# Design review: an antibody Fv against a plasmid stabilization protein

The starting design is an antibody Fv modelled against a plasmid stabilization protein from an Acidobacteriota bacterium.

Target sequence: MTRIAVRFHPEAEAEYLEALRWYRERSPMTAVRFEAEFSRSVEKIQQAPERWPRYLGDSRRFLLHQFPFEIVYQSSASLVLVLAVAHGHRRPGYWRGRV

Starting design: VH: QVQLQQSDAELVKPGASVKISCKASGYTFTRPWIHWVKQKPEQGLEWIGYIIIEDGDTKYNEKFKGKATLTADKSSSTAYMQLNSLTSEDSAVYFCKMGFLDYWGQGTTLTVSS VL: DIVMTQSQKFMSTSLGNRVSVTCKASQNIGAALAWFQQKPGQSPKTLIYSAKFLASGVPDRFTGSGSGTDFTLTINNVQSEDLAEYFCQQSYSDPLTFGGGTKLEIK

Predicted complex (target, then binder):
């Protein structure tokens, strides 16, 4: 089965990697759990890109269960583009310049 | 654009010390992490440690404690790595790298010979 | 320390072929693995992070797979610019450690 490709906007990539680094500095075990939940979340988005709540503009968002982050993305028939990996303290829509 | 500029190649004698610099520019975040990596053709890549330029916080690979000392100058956004008591085993290319982001310095070649 | 093993030091292929570079961790590292590309005389460049996510600017012909202890970088439709050395790196625990590298040669 071919899954829809996933790409990250460069700033979303940076947000994810910075979050992962932040957790590992404090607790390697927590970083492992964050990486695992993030990976599963992306898989759920790939499996059903239109299942998750609409957000600002043409975006949708997926809220992580165990961590205070959300994945903001857009999708087409062939691509899921991750626009932000946003911590709960960030202003809604701060990523809109990335579209 | 984020840029990491390293100091020029060094040719030194055994027993000496050397200080390699890595100047970071073009970043907008407040806690730049600078990792140092050693590369030898036959031994591959080894992580030496990191320093956070803003506050000087460091972490070392135990293998390099006593060999490498990491420092930083916040005002010039420059990280430094001093290598002490040099031997031929220290001959390598040394890279600085911005955390887990894909910004690498150009590398500094160190040659230790009698 | 976690030992990262790339059993193939050299691989040779032709343009347009598919190649796979393997990497094995000495313990379960989940998805905490990155792949780097290094061309002669250049600094390394990140291809893949978290085992499977393509870094910005990396062509779709690169894919990463695996988790736990066994990881694979696959290059589909090999191009001349893919002539390089490929390294894996674990980020599960300190010290961060790298595989020994695999040099890809194009006939």
């Amino acid at each position: 089965m071919t899954r829809i490709a996933v790409r990250f906007h460069p700033e979303a990539e940076a947000e994810y990697l910075e979050a992962l680094r932040w957790y590992r500095e404090r607790s390697p075990m927590t970083a492992v759990r964050f990486e695992a939940e993030f990976s599963r979340s992306v898989e759920k988005i790939q499996q059903a890109p239109e299942r998750w709540p609409r957000y600002l503009g043409d975006s949708r968002r997926f809220l992580l269960h165990q961590f205070p982050f959300e994945i903001v993305y857009q999708s087409s028939a062939s691509l899921v583009l991750v626009l932000a990996v946003a911590h709960g303290h960030r202003r809604p829509g701060y990523w809109r310049g990335r579209v | 654009q984020v840029q990491l500029q390293q100091s020029d190649a060094e040719l030194v004698k055994p027993g000496a010390s050397v200080k390699i610099s890595c100047k970071a520019s073009g970043y907008t975040f407040t806690r730049p992490w600078i990792h140092w990596v050693k590369q030898k053709p036959e031994q591959g890549l080894e992580w030496i440690g990191y320093i956070i330029i803003e506050d000087g916080d460091t972490k070392y690979n135990e293998k390099f404690k006593g060999k490498a000392t990491l420092t930083a100058d916040k005002s010039s956004s420059t990280a430094y790595m001093q290598l002490n008591s040099l031997t031929s085993e220290d001959s390598a290319v040394y890279f600085c790298k911005m955390g887990f982001l894909d910004y690498w310095g150009q590398g500094t070649t160190l040659t230790v010979s009698s | 320390d976690i030992v990262m093993t790339q059993s193939q030091k050299f691989m040779s292929t032709s343009l347009g072929n598919r190649v796979s570079v393997t990497c094995k961790a000495s313990q379960n590292i989940g998805a905490a693995l990155a792949w780097f590309q290094q061309k002669p005389g250049q600094s390394p460049k990140t291809l893949i992070y978290s085992a499977k996510f393509l870094a910005s600017g990396v062509p779709d012909r690169f894919t990463g797979s695996g988790s736990g202890t066994d990881f694979t970088l696959t290059i589909n439709n090999v191009q001349s610019e893919d002539l390089a050395e490929y390294f894996c790196q674990q980020s599960y625990s300190d010290p961060l450690t790298f595989g020994g590298g695999t040099k890809l040669e194009i006939k």

Every structure here is computed, and every effect on binding is a prediction drawn from the modelled interface, with nothing measured. Numbering is sequential along each chain, and binder residues are labelled heavy or light.

The Fv sits on a mostly helical surface. Light CDR-L2 and the neighbouring framework reach from target Arg7 and Phe8, on a strand, across target Glu13 and Tyr16 to the helix bearing Glu35, Phe38 and Val42. Light CDR-L3 meets target Arg24 and Val32, while the heavy chain lies along target Ala14, Arg21 and Glu25.

## The light-chain face and its margins

Asparagine in place of light Ala32, in CDR-L1, is predicted to destabilize the complex severely. The alanine only grazes target Glu35, and the variant cannot be placed reliably on the target. There may be too little room here for a larger side chain.

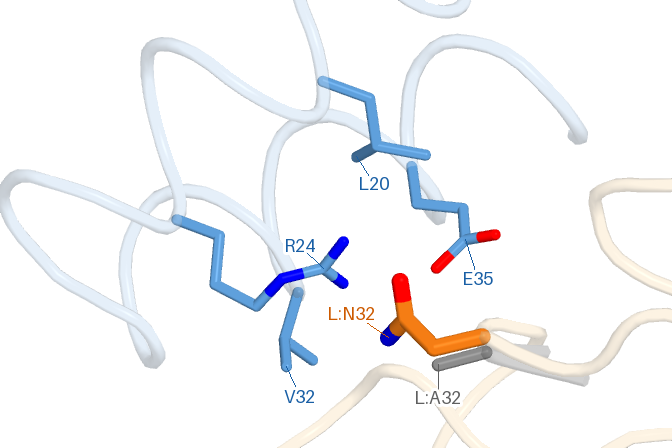
Asparagine (orange) in place of light Ala32 (gray), overlaid on the earlier pose, with target Leu20, Arg24, Val32 and Glu35 (blue). Here and below, any dashes link polar atoms that lie close in one sampled model; the description keeps to bonds found in a majority of the models.

With isoleucine in place of light Phe53, in CDR-L2, the modelled Fv performs worse than the running best. The phenyl ring rests against target Phe8, Tyr16, Phe38 and Val42. Isoleucine keeps the aromatic partners but trades target Val42 for Ser39, which also gains a backbone hydrogen bond with light Ser50. Light Leu54 and Asp60 both lose target Arg7, suggesting that a branched side chain seats the loop less well than a flat ring.

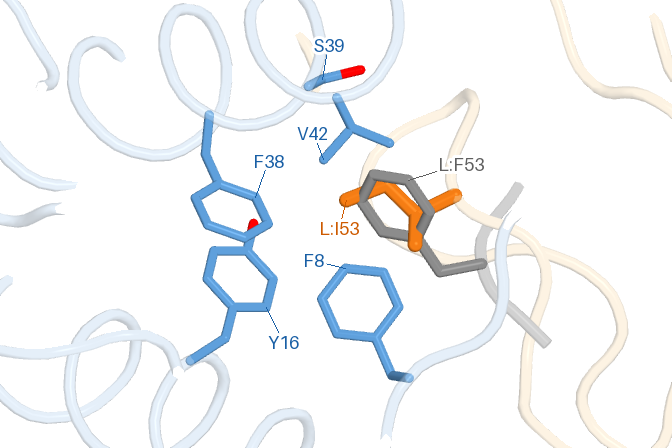
Isoleucine in place of light Phe53, with target Phe8, Tyr16, Phe38, Ser39 and Val42.

With asparagine in place of heavy Asp55 and serine in place of light Tyr92, predicted affinity is higher than that of the running best. Heavy position 55, in CDR-H2, has no lasting target contact in either form. In CDR-L3, the tyrosine leans on target Val32, whereas serine only brushes it and Arg24. Elsewhere, heavy Arg31 gains a backbone hydrogen bond to target Arg21, which may help, though it also nears the like-charged target Arg26. Neither mutation can be credited alone, and both are carried forward.

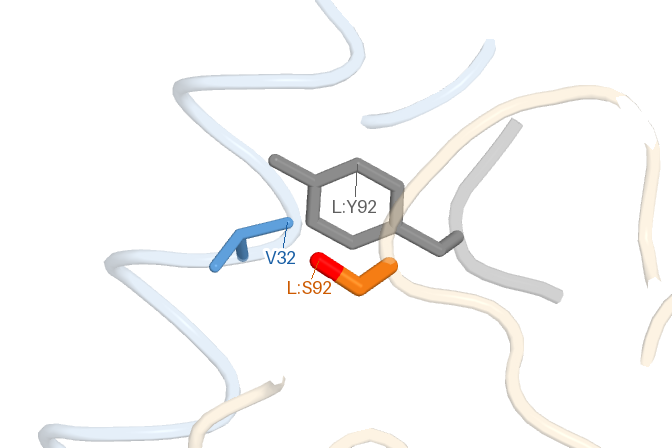
Serine in place of light Tyr92, with target Val32.

The variant with glutamate in place of light Ser50, in CDR-L2, is predicted to perform far worse than the running best. The serine fits against target Tyr16 and Glu35 and hydrogen-bonds to both. The variant has no dependable pose, plausibly because a longer, negative side chain crowds this spot and repels target Glu35.

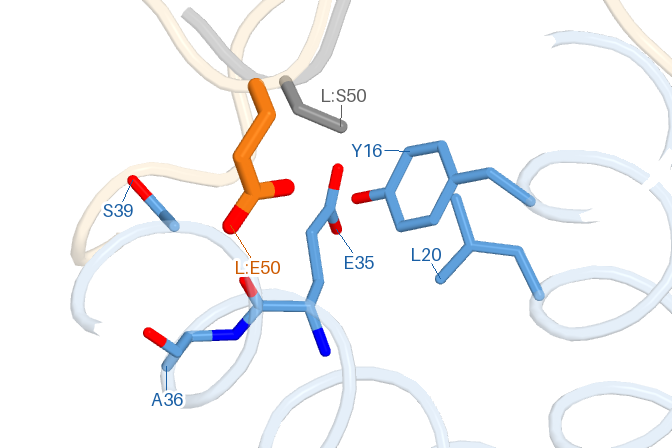
Glutamate in place of light Ser50, overlaid on the earlier pose, with target Tyr16, Leu20, Glu35 and Ser39.

Isoleucine in place of light Leu54, also in CDR-L2, is set against the running best, and its computed binding is superior. Both isomers lie against target Arg7, so the contacts do not explain the gain. The mutation is carried forward.

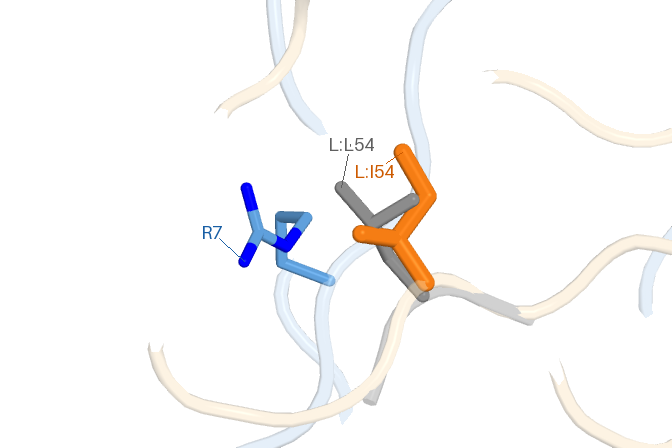
Isoleucine in place of light Leu54, with target Arg7.

Together, arginine in place of light Ala32 and histidine in place of light Ala55 greatly destabilize the predicted complex. Light Ala32 skims target Glu35, and light Ala55, in CDR-L2, makes a backbone hydrogen bond to target Arg7. The variant finds no convincing placement. Added bulk at light position 32 would fit the asparagine result, but either mutation could be responsible.

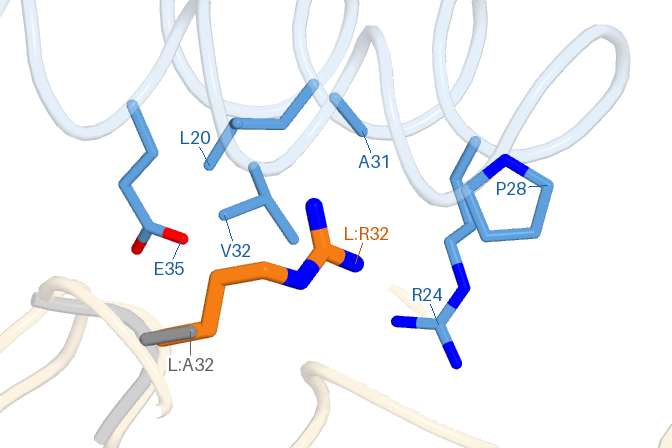
Arginine in place of light Ala32, overlaid on the earlier pose, with target Leu20, Arg24, Val32 and Glu35.

## Around target Arg21, Arg24 and Glu25

The form with aspartate in place of light Leu96, in CDR-L3, is expected to perform worse than the running best. A faint contact with target Arg24 becomes a salt bridge, and light Lys52 is no longer near the like-charged target Arg3. Both changes look favorable, so the contacts leave the loss unexplained. One possibility is that stripping water from the carboxylate costs more than the bridge returns.

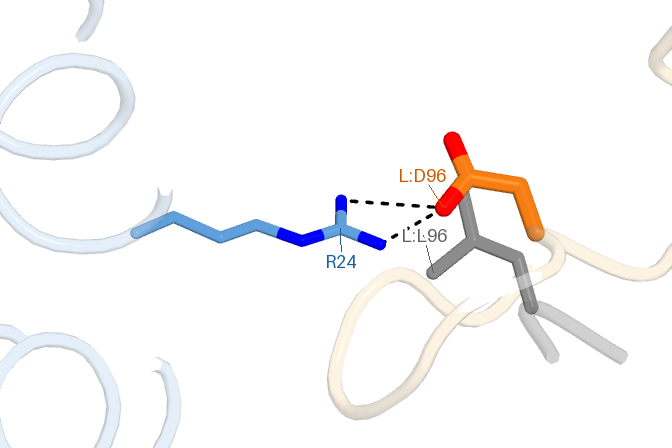
Aspartate in place of light Leu96, with target Arg24.

With threonine in place of light Ser91, in the same loop, computed affinity seems about the same as that of the running best. A backbone hydrogen bond to target Arg24 fades to a glancing contact, and light Lys52 again parts from target Arg3. That hydrogen bond may contribute little, and the serine stays.

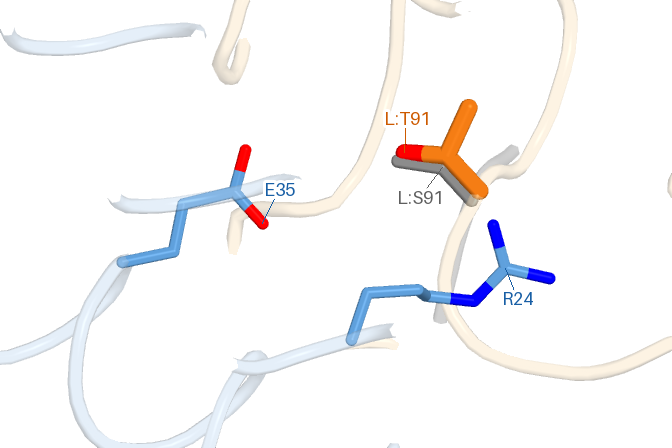
Threonine in place of light Ser91, with target Arg24 and Glu35.

The variant with aspartate in place of heavy Trp33, in CDR-H1, performs better in the model than the running best. Tryptophan lies across target Arg21 and Glu25; aspartate keeps contact with the arginine but sits near the glutamate's like charge. Attraction to the arginine may outweigh that repulsion, although no salt bridge appears. The aspartate is carried forward.

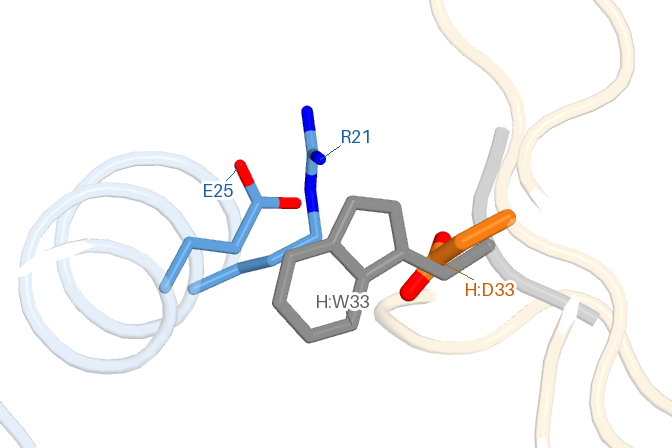
Aspartate in place of heavy Trp33, with target Arg21 and Glu25.

Set against the running best, glycine in place of heavy Arg31, also in CDR-H1, gives inferior predicted binding. By this stage the arginine forms a salt bridge with target Glu25, whereas glycine holds no persistent contact. Losing the charge pair is the likely cost, perhaps along with a looser loop.

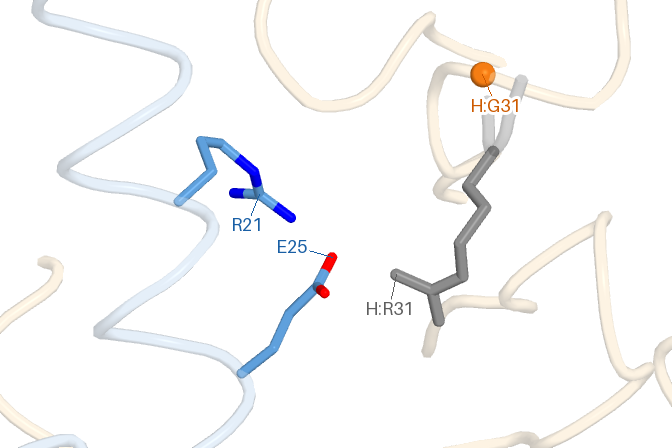
Glycine in place of heavy Arg31, with target Arg21 and Glu25.

## The CDR-L2 region and CDR-H3

Arginine in place of light Tyr49, combined with leucine in place of light Ser92, strongly destabilizes the modelled complex. The framework tyrosine hydrogen-bonds to target Glu13 and lies against it, Tyr16 and Leu17. Arginine makes a salt bridge with target Glu13 but loses Tyr16. Nearby, light Lys52 loses target Ser39, and light Ile54 and Ala55 lose target Arg7. Light position 92 stays marginal, brushing target Pro28 and Val32 and now Arg24. The pattern suggests that the tyrosine helps seat CDR-L2, though the mutations are not tested separately.

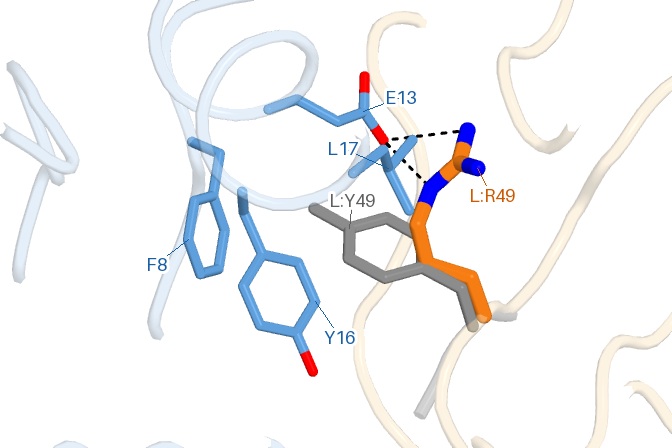
Arginine in place of light Tyr49, with target Phe8, Glu13, Tyr16 and Leu17.

With aspartate in place of heavy Phe100 and histidine in place of light Ile54, the Fv is predicted to perform far worse than the running best. The CDR-H3 phenylalanine covers target Glu18 and Arg21, and the isoleucine rests on target Arg7. No trustworthy pose emerges for the variant. Losing either nonpolar surface could matter, as could putting an acid beside target Glu18.

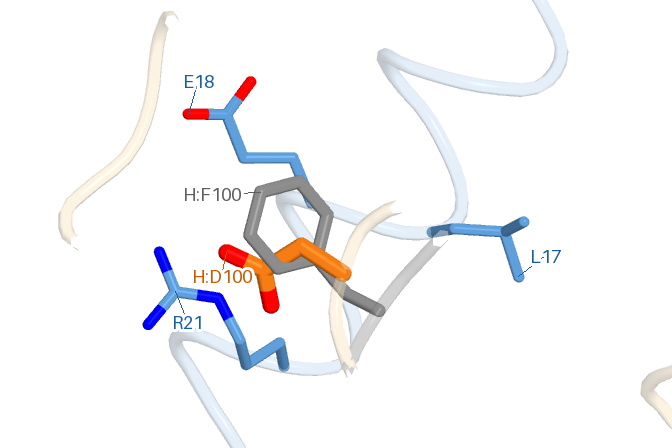
Aspartate in place of heavy Phe100, overlaid on the earlier pose, with target Leu17, Glu18 and Arg21.

With glycine in place of light Phe53, expected affinity is far lower than that of the running best. The ring's contacts with target Phe8, Tyr16, Phe38 and Val42 vanish, and the Fv adopts a different pose. This suggests that the ring anchors the whole arrangement.

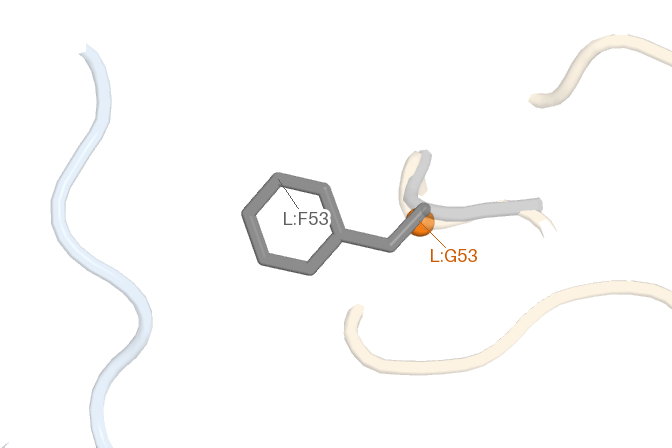
Glycine in place of light Phe53, with the earlier binder overlaid on the variant's pose and no target residue near enough to draw.

The variant with threonine in place of light Phe53 performs far worse in the model than the running best. Its placement is too uncertain to assign contacts. Threonine is branched like isoleucine but smaller and more polar, so it probably covers the target's hydrophobic patch even less well.

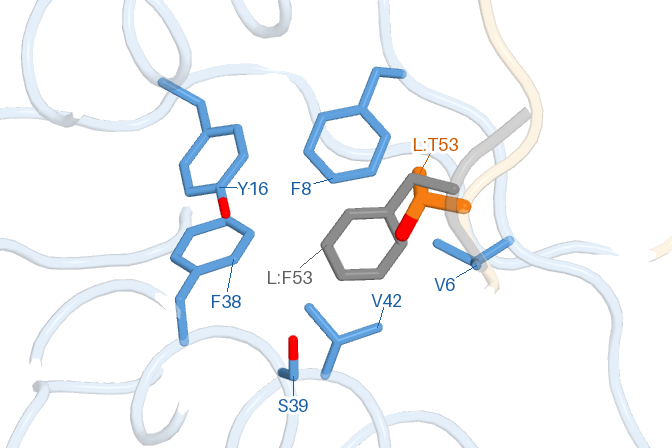
Threonine in place of light Phe53, overlaid on the earlier pose, with target Phe8, Tyr16, Phe38 and Val42.

When arginine in place of heavy Leu101, in CDR-H3, is set against the running best, predicted binding is essentially indistinguishable. Each side chain only just reaches target Ala14, which may explain the tolerance. Light Ser56 loses a hydrogen bond to target Glu13 without evident cost. The leucine stays.

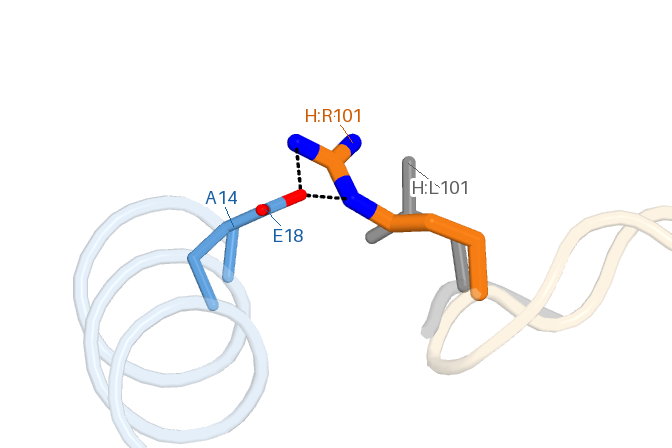
Arginine in place of heavy Leu101, with target Ala14 and Glu18.

Arginine in place of both light Ser56 and light Ser91 leaves the computed stability of the complex about unchanged. In CDR-L2, light Arg56 keeps the contact with target Pro10 and the backbone hydrogen bond to target Glu13, while a salt bridge replaces the side-chain hydrogen bond. Light Arg91 keeps the backbone hydrogen bond to target Arg24. Heavy Ile52 now meets target Glu25, heavy Asp33 is no longer close to it, and light Ala55 loses its bond to target Arg7. Gains and losses may cancel, and neither mutation is kept.

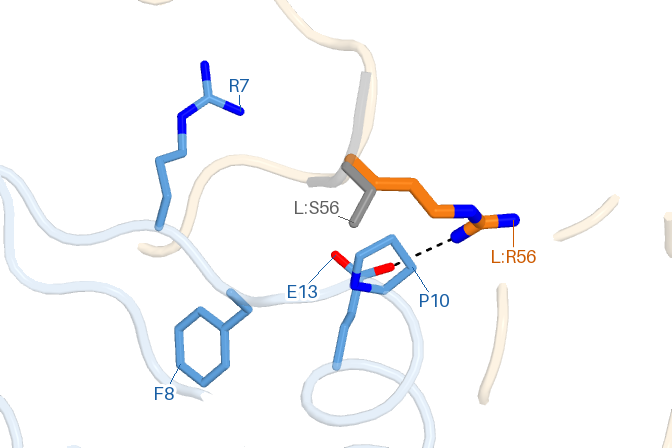
Arginine in place of light Ser56, with target Arg7, Phe8, Pro10 and Glu13.

## The whole interface

The best design overall has aspartate in place of heavy Trp33, asparagine in place of heavy Asp55, isoleucine in place of light Leu54 and serine in place of light Tyr92. Its predicted binding is far better than that of the starting design, and its interface is modelled with confidence.

Final design: VH: QVQLQQSDAELVKPGASVKISCKASGYTFTRPDIHWVKQKPEQGLEWIGYIIIENGDTKYNEKFKGKATLTADKSSSTAYMQLNSLTSEDSAVYFCKMGFLDYWGQGTTLTVSS VL: DIVMTQSQKFMSTSLGNRVSVTCKASQNIGAALAWFQQKPGQSPKTLIYSAKFIASGVPDRFTGSGSGTDFTLTINNVQSEDLAEYFCQQSSSDPLTFGGGTKLEIK

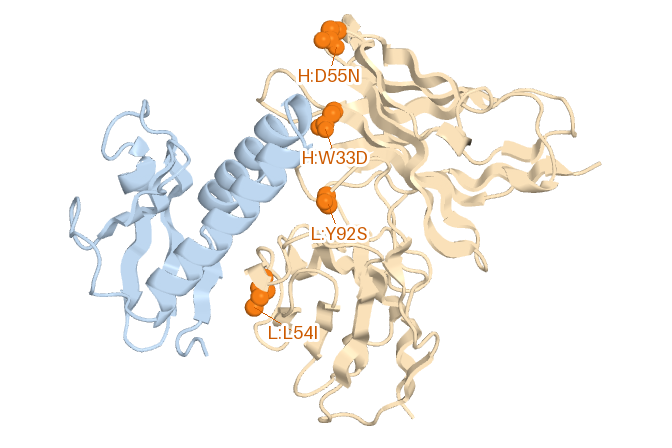
The final complex, with the target pale blue, the binder pale orange and side chains that differ from the start as orange spheres.

The predictions favor an interface built around CDR-L2, with an aromatic ring at light 53 on the patch of target Phe8, Tyr16, Phe38 and Val42. Beside it they favor a small hydrogen-bonding residue at light 50, isoleucine over leucine at light 54 and, less certainly, tyrosine at light 49. Light Lys52 and Asp60 supply salt bridges to target Glu43 and Arg7, though neither is tested by mutation.

On the heavy chain, they favor arginine at 31 for target Glu25 and aspartate over tryptophan at 33 beside target Arg21. Support for heavy Phe100, heavy Asn55 and light Ser92 comes only from paired mutations. Heavy 101 and light 56 and 91 tolerate the substitutions tried.

The predictions argue against enlarging light Ala32, placing acids at light 50 or 96, and shrinking light Phe53. A new salt bridge is not sufficient reason to keep a mutation, since no variant that forms one at a mutated position is predicted to improve on the running best.